# Changes to a nanobody against a PadR-family regulator

The target was a DNA-binding transcriptional regulator of the PadR family: MEINTQVLKGYIDTIILSLLNEGEMYGYQLANAVWERTGGNFELKEGTMYLSLKRLQANGFIESYWGGNEGGGARRKYYYILDSGKKLYDDKVKEWRLVKSLLDTFLKEGDDHDA

The starting nanobody, numbered sequentially along its chain, was: QVQLVETGGGLVQPGGSLRLSCTASGFTSNYNAMHWVRQAPGKGLEWLSGINWDSGVIFYADSVKGRFTISRDNAKNTLYLQMNSLQPDDTAVYFCAKGRSVARRNAFDYWGQGTQVTVSS

A model of the two together, with the target as the first chain:
């Protein structure tokens, strides 16, 4: 069963922050981590990802720098989380726990007749 | 628990070389930036060099560029600093530190205990 991406729209920023809590990353690395960690169930499209990164940076939750070319290699843009971003992530986790608890009251899996 | 432990310090003559090691344990991911910082007697902290998780980005302070080389071996969770052409003013306690980014040189989440390097004839 595929996840409807509109359901996840409000959580894209938080998903990216969760990955950046582990360390700095560049765009391809972020997209690949989402794919791998969800077992191939969710693909974070580049356009969506970069809009989220732009929004997070504009609001002061993350920062970026271009990878050095001291060895003459290709340059990559790396992103890292700021203290405000870590706080935003923590607040979103608390919010999610409340939402999940409230929704679990009403959203129940059907039982088999023999279950 | 995160721990950083430096080794390889000691007494060396001017013009000599030393290789410092920093072994890291307790990290939950490999996406860390590592740095070397030193503190000379009676002075503040001086950032020396940083390296990102895949060694693709490396920075050096001007004071050590060309003489010091940072590297890491992620399979051994070890950070290195090769120090060549040492002079008496390189005498300091050398620390390894872990930060959120190689670009952030003045705020680190974890520090080692330090290892003493003394350059004297």
């Amino acid at each position: 069963m595929e996840i409807n991406t509109q359901v996840l729209k409000g959580y894209i920023d938080t998903i990216i922050l969760s990955l950046l809590n582990e360390g700095e990353m560049y765009g391809y690395q972020l997209a690949n981590a989402v794919w791998e960690r969800t077992g191939g169930n969710f693909e974070l499209k580049e356009g969506t990802m970069y809009l989220s990164l732009k929004r997070l940076q504009a609001n002061g939750f993350i920062e970026s720098y271009w990878g050095g070319n001291e060895g003459g290699g290709a340059r990559r843009k790396y992103y890292y989380i700021l203290d405000s971003g870590k706080k935003l992530y923590d607040d979103k986790v608390k919010e999610w726990r409340l939402v999940k608890s409230l929704l679990d009251t009403f959203l129940k899996e059907g039982d088999d007749h023999d279950a | 628990q995160v721990q950083l432990v430096e080794t390889g310090g000691g007494l060396v003559q001017p013009g000599g070389s030393l290789r410092l090691s920093c072994t890291a344990s307790g990290f939950t991911s490999n996406y860390n930036a590592m740095h070397w910082v030193r503190q000379a007697p009676g002075k503040g902290l001086e950032w020396l060099s940083g390296i990102n998780w895949d060694s693709g980005v490396i920075f050096y302070a001007d004071s050590v560029k060309g003489r010091f080389t940072i590297s890491r071996d992620n399979a051994k969770n070890t950070l290195y600093l090769q120090m060549n052409s040492l002079q008496p003013d390189d005498t300091a306690v050398y620390f390894c530190a872990k930060g959120r980014s190689v670009a952030r040189r003045n705020a680190f989440d974890y520090w080692g205990q330090g290892t003493q390097v003394t350059v004297s004839s």

All structures and binding outcomes here were computed, with no measurements behind them.

## Trial 1: aspartate in place of Gly56, lysine in place of Arg100

Substituting Asp56 and Lys100 greatly enhanced predicted affinity over the starting design, and this variant became the current lead. In the binder's CDR3 loop, Arg100 had formed a salt bridge with target Asp83. Lys100 instead lay against target Asn21 and Ile81, hydrogen-bonding to Asn21 and, backbone to backbone, to Glu24. In CDR2, Gly56 had only grazed target Gly68, whereas Asp56 rested on Gly67, Gly68 and Glu70 of that loop.

Elsewhere, binder Asp54 gained bonds to target Arg76 and Tyr78, and binder Lys98 to the target's Glu22 backbone, while CDR1 lost contacts. Neither change could be credited alone.

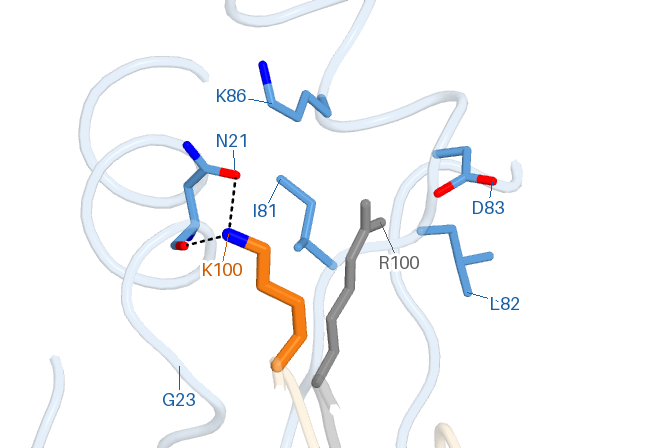
Lysine (orange) in place of Arg100 (gray), with target residues including Asn21, Ile81 and Asp83 (blue). These views use one predicted model apiece and draw its polar contacts as dashes; the text counts only contacts that most of the models share.

## Trial 2: methionine in place of Asn52, histidine in place of Ser101

Met52 with His101 seemed to hurt predicted binding badly, and the pair was dropped. Binder Ser101 had hydrogen-bonded to target Glu24 and lain against Tyr80, while binder Asn52 made only glancing contact. The variant could not be placed reliably, so crowding by the larger side chains remained a guess.

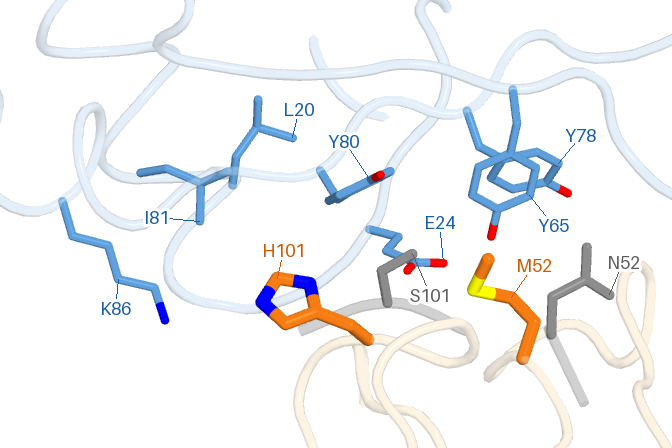
Methionine and histidine in place of Asn52 and Ser101, with target Glu24, Tyr65 and Tyr80.

## Trial 3: asparagine in place of both Asp56 and Val57

Carrying Asn56 and Asn57, the nanobody was predicted to be a weaker binder than the current lead. Asn56 largely lost aspartate's seat on the target's glycine-rich loop, although binder Asn57 added hydrogen bonds to target Tyr65 and the Gly68 backbone. The salt bridge from binder Asp54 to target Arg76 also disappeared. New hydrogen bonds apparently did not repay such losses.

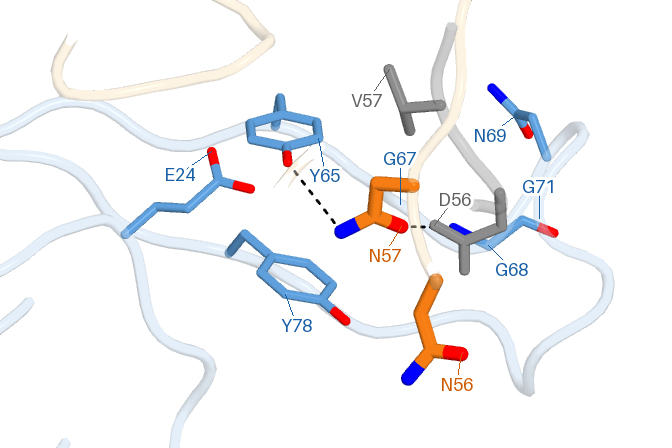
Asparagines in place of Asp56 and Val57, with target Tyr65, Gly67, Gly68 and Tyr78.

## Trial 4: lysine in place of Ile58, tyrosine in place of Lys100

The binder bearing Lys58 and Tyr100 was computed to engage the target less tightly than the current lead. Position 58 made no lasting contact either way. Tyr100 kept the backbone bond to target Glu24 but left target Asn21 and Ile81 for Lys86. Losing lysine's side-chain contacts was a plausible cause, though it was not isolated.

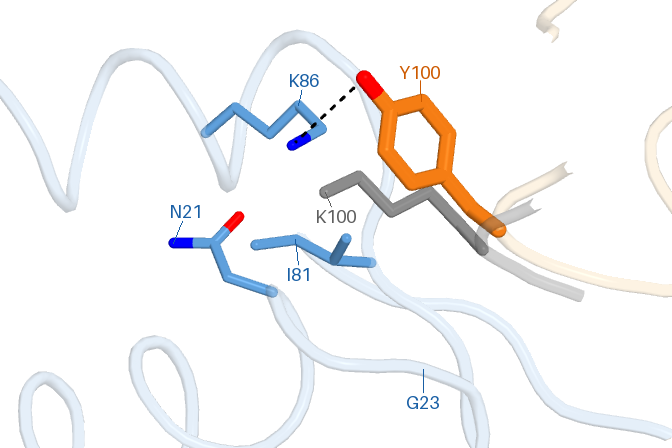
Tyrosine in place of Lys100, with target Asn21, Ile81 and Lys86.

## Trial 5: tryptophan in place of Asn52, alanine in place of Lys100

The form with Trp52 and Ala100 was predicted to grip far less tightly than the current lead, and gave no dependable bound structure. Alanine could not supply lysine's side-chain bonds to target Asn21, and tryptophan added bulk where asparagine had brushed target Glu24, Tyr65 and Tyr78. Either might have been responsible.

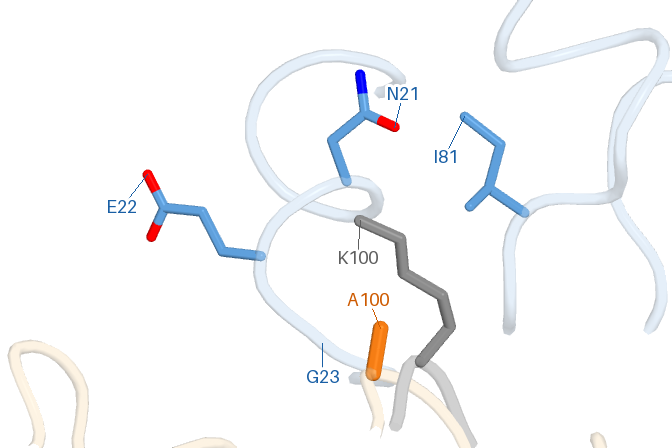
Alanine in place of Lys100, with target Asn21, Glu22 and Ile81.

## Trial 6: leucine in place of Val57, histidine in place of Arg104

Substituting Leu57 and His104 sharply reduced predicted affinity and left the binding geometry uncertain. In the current lead, Val57 sat on target Tyr65 and Gly67. Binder Arg104 lay against target Tyr80, hydrogen-bonded to the Ile81 backbone and formed a salt bridge with Asp83. Shorter and mostly neutral, histidine was unlikely to reproduce this, but leucine's shape may also have mattered.

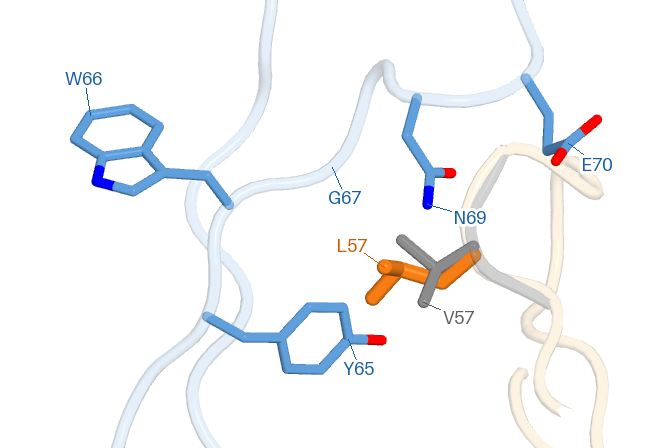
Leucine in place of Val57, superimposed on the earlier design's pose, with target Tyr65, Trp66 and Gly67.

## Trial 7: tyrosine in place of Asn52, leucine in place of Lys100

Tyr52 with Leu100 appeared to damage predicted binding severely, and no trustworthy complex emerged. Leucine offered a nonpolar surface but no amino group for target Asn21. Enlarging binder position 52 again coincided with a large loss, which suggested limited room without proving it, since another change always came along.

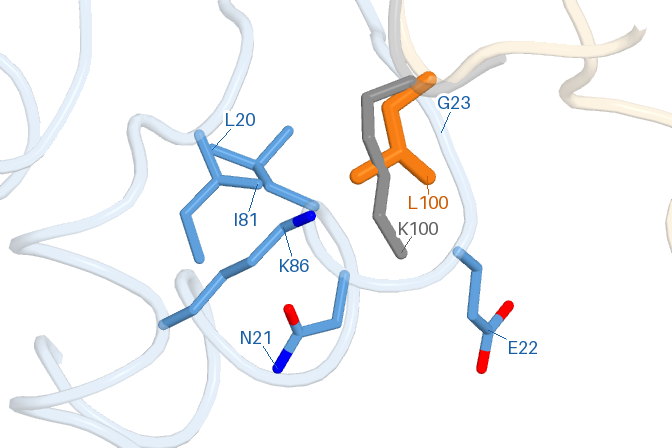
Leucine in place of Lys100, with target Asn21, Ile81 and Lys86.

## Trial 8: histidine in place of Asp56

Carrying His56, the nanobody was expected to be a much weaker binder than the current lead. Its contacts could not be assigned, but this single change showed that the position mattered. A ring may have fitted poorly where the compact aspartate had met target Gly67, Gly68 and Glu70.

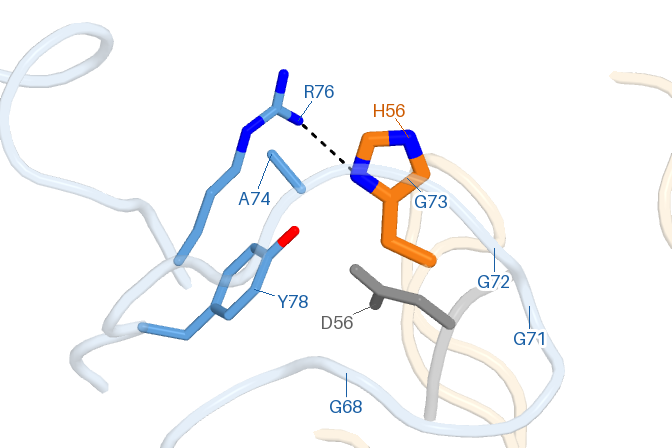
Histidine in place of Asp56, with target Gly68, Arg76 and Tyr78.

## Trial 9: glutamine in place of Lys98

The binder bearing Gln98 was modelled as engaging less tightly than the current lead. Lys98 had hydrogen-bonded to the target's Glu22 backbone, whereas glutamine found no stable partner, perhaps for lack of reach or charge. Binder Ser29 picked up that backbone instead, but binder Asp54 lost its bond to target Tyr78.

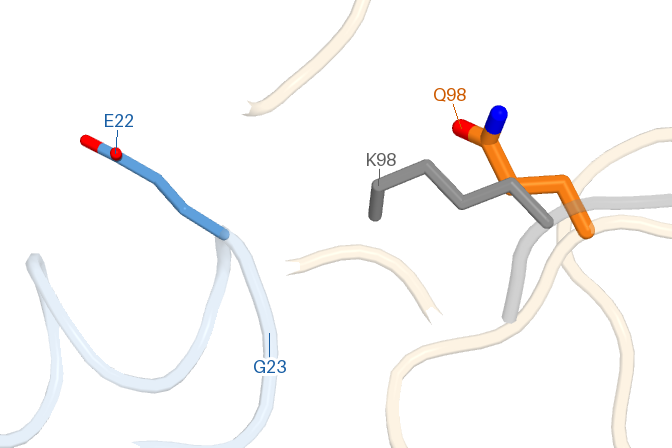
Glutamine in place of Lys98, with target Glu22 and Gly23.

## Trial 10: glycine in place of Ser55

The Gly55 form had a weaker predicted grip than the current lead. Neither residue touched the target consistently, so direct contacts did not explain the result. Glycine may have loosened CDR2. Farther away, binder Lys98 lost its bond to target Glu22.

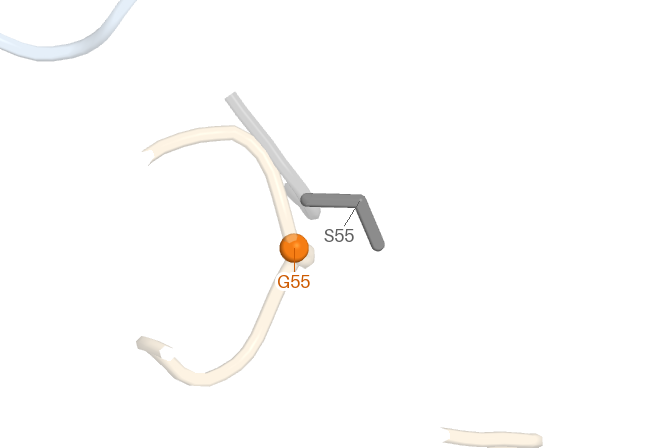
Glycine in place of Ser55, with no target residue near enough to draw.

## Trial 11: isoleucine in place of Asp56

The Ile56 substitution greatly reduced predicted affinity, leaving no credible bound arrangement. Because glycines expose their polar backbone, the target loop at Gly67 and Gly68 may have been a poor partner for a branched, oily side chain.

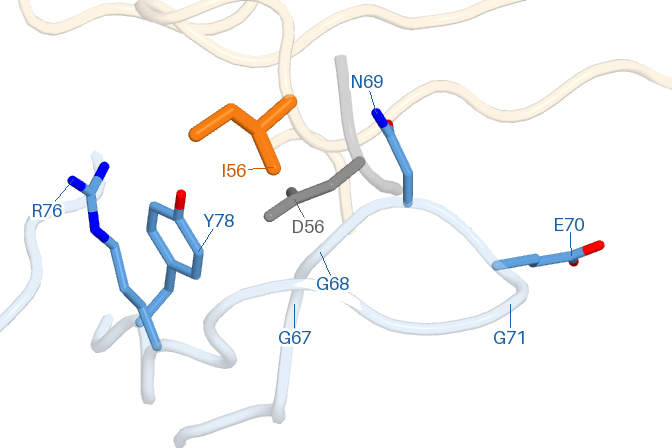
Isoleucine in place of Asp56, with target Gly67, Gly68 and Glu70.

## Trial 12: valine in place of Ala103

Val103 seemed to help predicted binding and was carried into the current lead. Like alanine, it rested against Tyr65 and Tyr80 on the target's strands. With the partners unchanged, the likely benefit was that valine's extra methyl groups covered those aromatic rings more fully.

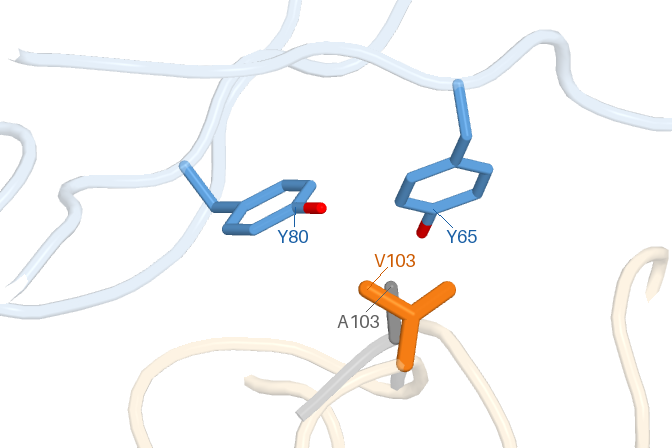
Valine in place of Ala103, with target Tyr65 and Tyr80.

## Trial 13: isoleucine in place of Val57

Carrying Ile57, the nanobody was predicted to be a far weaker binder than the current lead. Isoleucine met the same target residues, Tyr65 and Gly67, while binder Lys100 lost its bond to the side chain of target Asn21. The extra carbon may have shifted the binder, but the contacts hardly explained so large a loss.

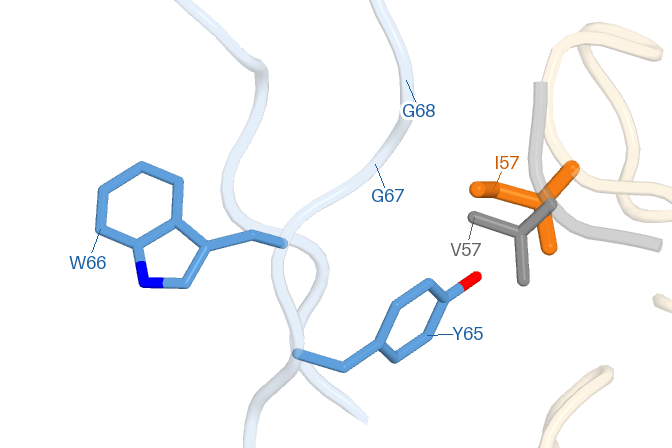
Isoleucine in place of Val57, with target Tyr65 and Gly67.

## Trial 14: valine in place of Thr28, tyrosine in place of Arg104

The binder bearing Val28 and Tyr104 was computed to engage much less tightly than the current lead, and its placement was unresolved. In CDR1, valine lacked the hydroxyl of Thr28, which had hydrogen-bonded to target Glu22. Tyrosine lacked arginine's charge for target Asp83. Both acidic residues therefore stood to lose a partner.

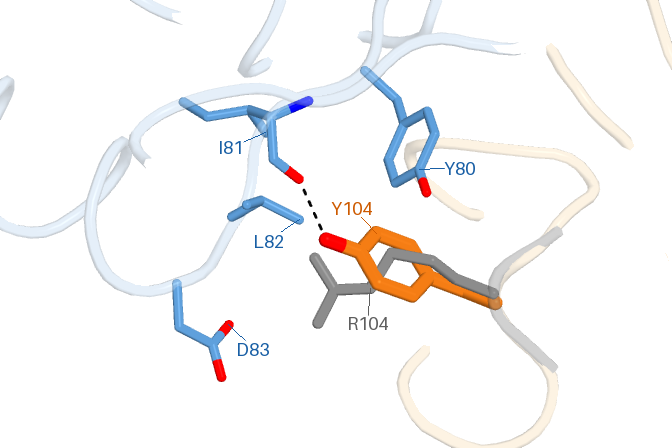
Tyrosine in place of Arg104, with target Tyr80, Ile81 and Asp83.

## Trial 15: serine in place of Tyr31, tryptophan in place of Asp56

The form with Ser31 and Trp56 had a far weaker predicted grip and no well-defined position on the target. Serine removed a ring that had leaned on target Gln29, and tryptophan put a large one beside target Gly67 and Gly68. Earlier single changes made position 56 the likelier culprit, without clearing position 31.

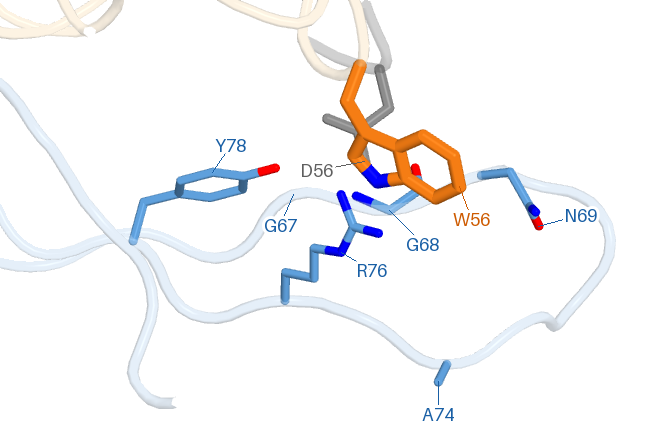
Tryptophan in place of Asp56, with target Gly67, Gly68 and Tyr78.

## Trial 16: lysine in place of Arg104

The Lys104 substitution was roughly neutral for predicted affinity, so the current lead kept arginine. Lysine stayed against target Tyr80 but gave up the bonds to target Ile81 and Asp83. That salt bridge was apparently dispensable when a long, positive side chain remained.

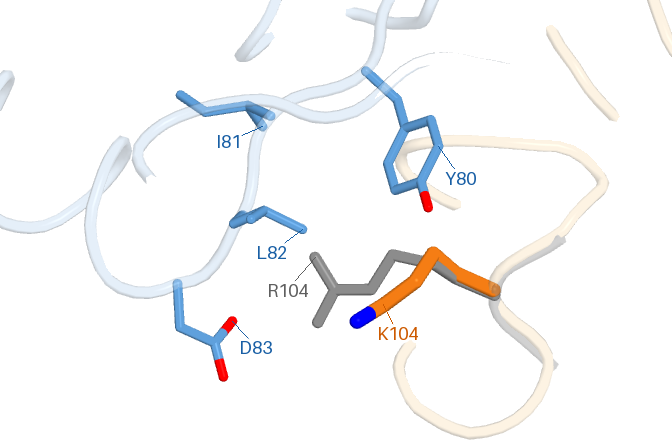
Lysine in place of Arg104, with target Tyr80, Ile81 and Asp83.

## Trial 17: tyrosine in place of Arg104

Tyr104 alone seemed to hurt predicted binding. It merely skimmed target Asp83 and, unlike lysine, lost the packing against target Tyr80. Binder Lys100 also lost a bond to target Asn21. The drop was smaller than in trial 14, implying that valine in place of Thr28 had added to the damage there.

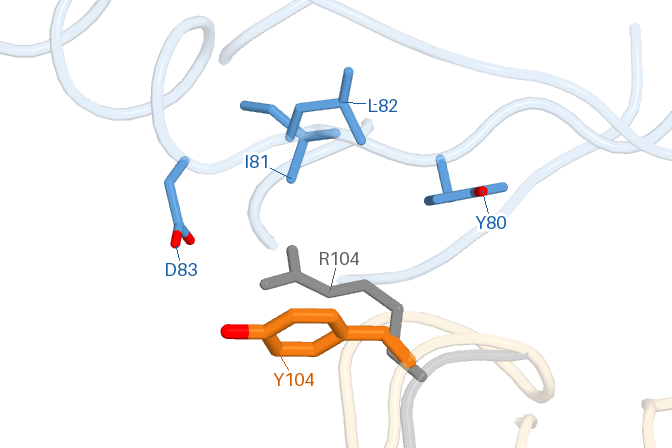
Tyrosine in place of Arg104, with target residues Tyr80 through Asp83.

## Trial 18: glutamine in place of Trp53, phenylalanine in place of Asp54

Carrying Gln53 and Phe54, the nanobody was predicted to be a stronger binder, and it became the current lead. Trp53 had scarcely reached target Gln29, whereas glutamine hydrogen-bonded to it. Phe54 traded aspartate's bonds with target Arg76 and Tyr78 for packing against target Tyr26 and Arg76, whose flat aromatic and cationic groups can both suit a phenyl ring. Binder Asn32 also gained contacts with target Gly23 and Glu24. The contribution of each change was not separated.

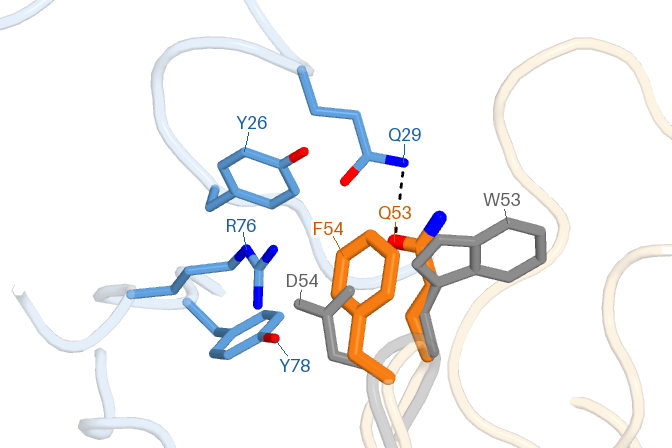
Glutamine and phenylalanine in place of Trp53 and Asp54, with target Tyr26, Gln29 and Arg76.

## Trial 19: threonine in place of Val57

The binder bearing Thr57 was modelled as engaging about as tightly as the current lead, which kept valine. Similar in shape, threonine stayed on target Tyr65 and exchanged packing on target Gly67 for a hydrogen bond to the Gly68 backbone. Binder Tyr31 gained contacts while binder Asn32 lost them, and the shifts seemed to balance.

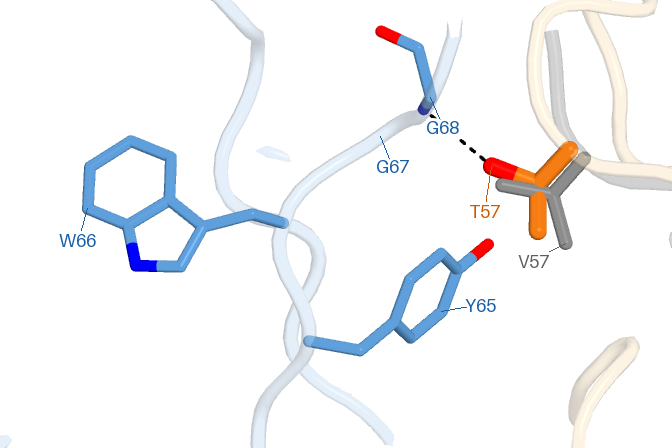
Threonine in place of Val57, with target Tyr65, Gly67 and Gly68.

## The final design and the target's preferences

The best design came from trial 18 and combined Gln53, Phe54, Asp56, Lys100 and Val103. It was predicted to bind far better than the start, with moderate confidence in its modelled interface.

Its sequence was: QVQLVETGGGLVQPGGSLRLSCTASGFTSNYNAMHWVRQAPGKGLEWLSGINQFSDVIFYADSVKGRFTISRDNAKNTLYLQMNSLQPDDTAVYFCAKGKSVVRRNAFDYWGQGTQVTVSS

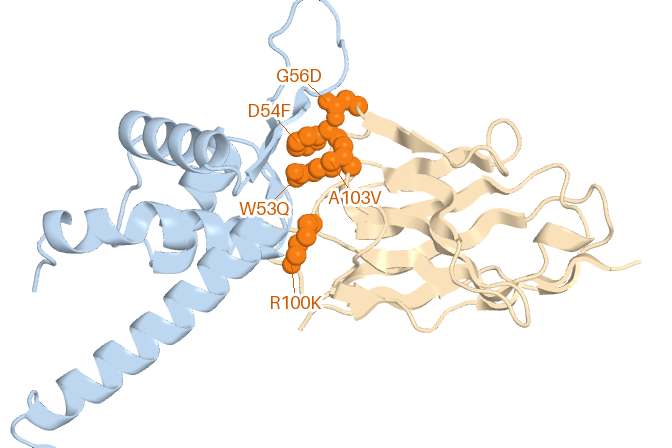
The final complex, with the target pale blue, the binder pale orange and the changed side chains as orange spheres.

In CDR3, the predictions favored lysine at 98 for the target's Glu22 backbone and lysine at 100 for target Asn21 and Ile81. Binder Ser101 and the Val102 backbone hydrogen-bonded to target Glu24. Valine was preferred to alanine at 103, against target Tyr65 and Tyr80, and position 104 suited a long, positive side chain lying on that same Tyr80.

In CDR2, they favored aspartate at 56 against the target's glycine-rich loop, and a small branched residue, valine or threonine, at 57. A polar glutamine at 53 for target Gln29 and an aromatic ring at 54 for target Tyr26 and Arg76 were favored as a pair.

The predictions argued against bulky or oily residues at binder position 56, anything larger than valine at 57, glycine at 55, glutamine at 98 and tyrosine at 104. Less directly, paired changes cautioned against enlarging binder Asn52 or Ser101 and against replacing Thr28 or Lys100.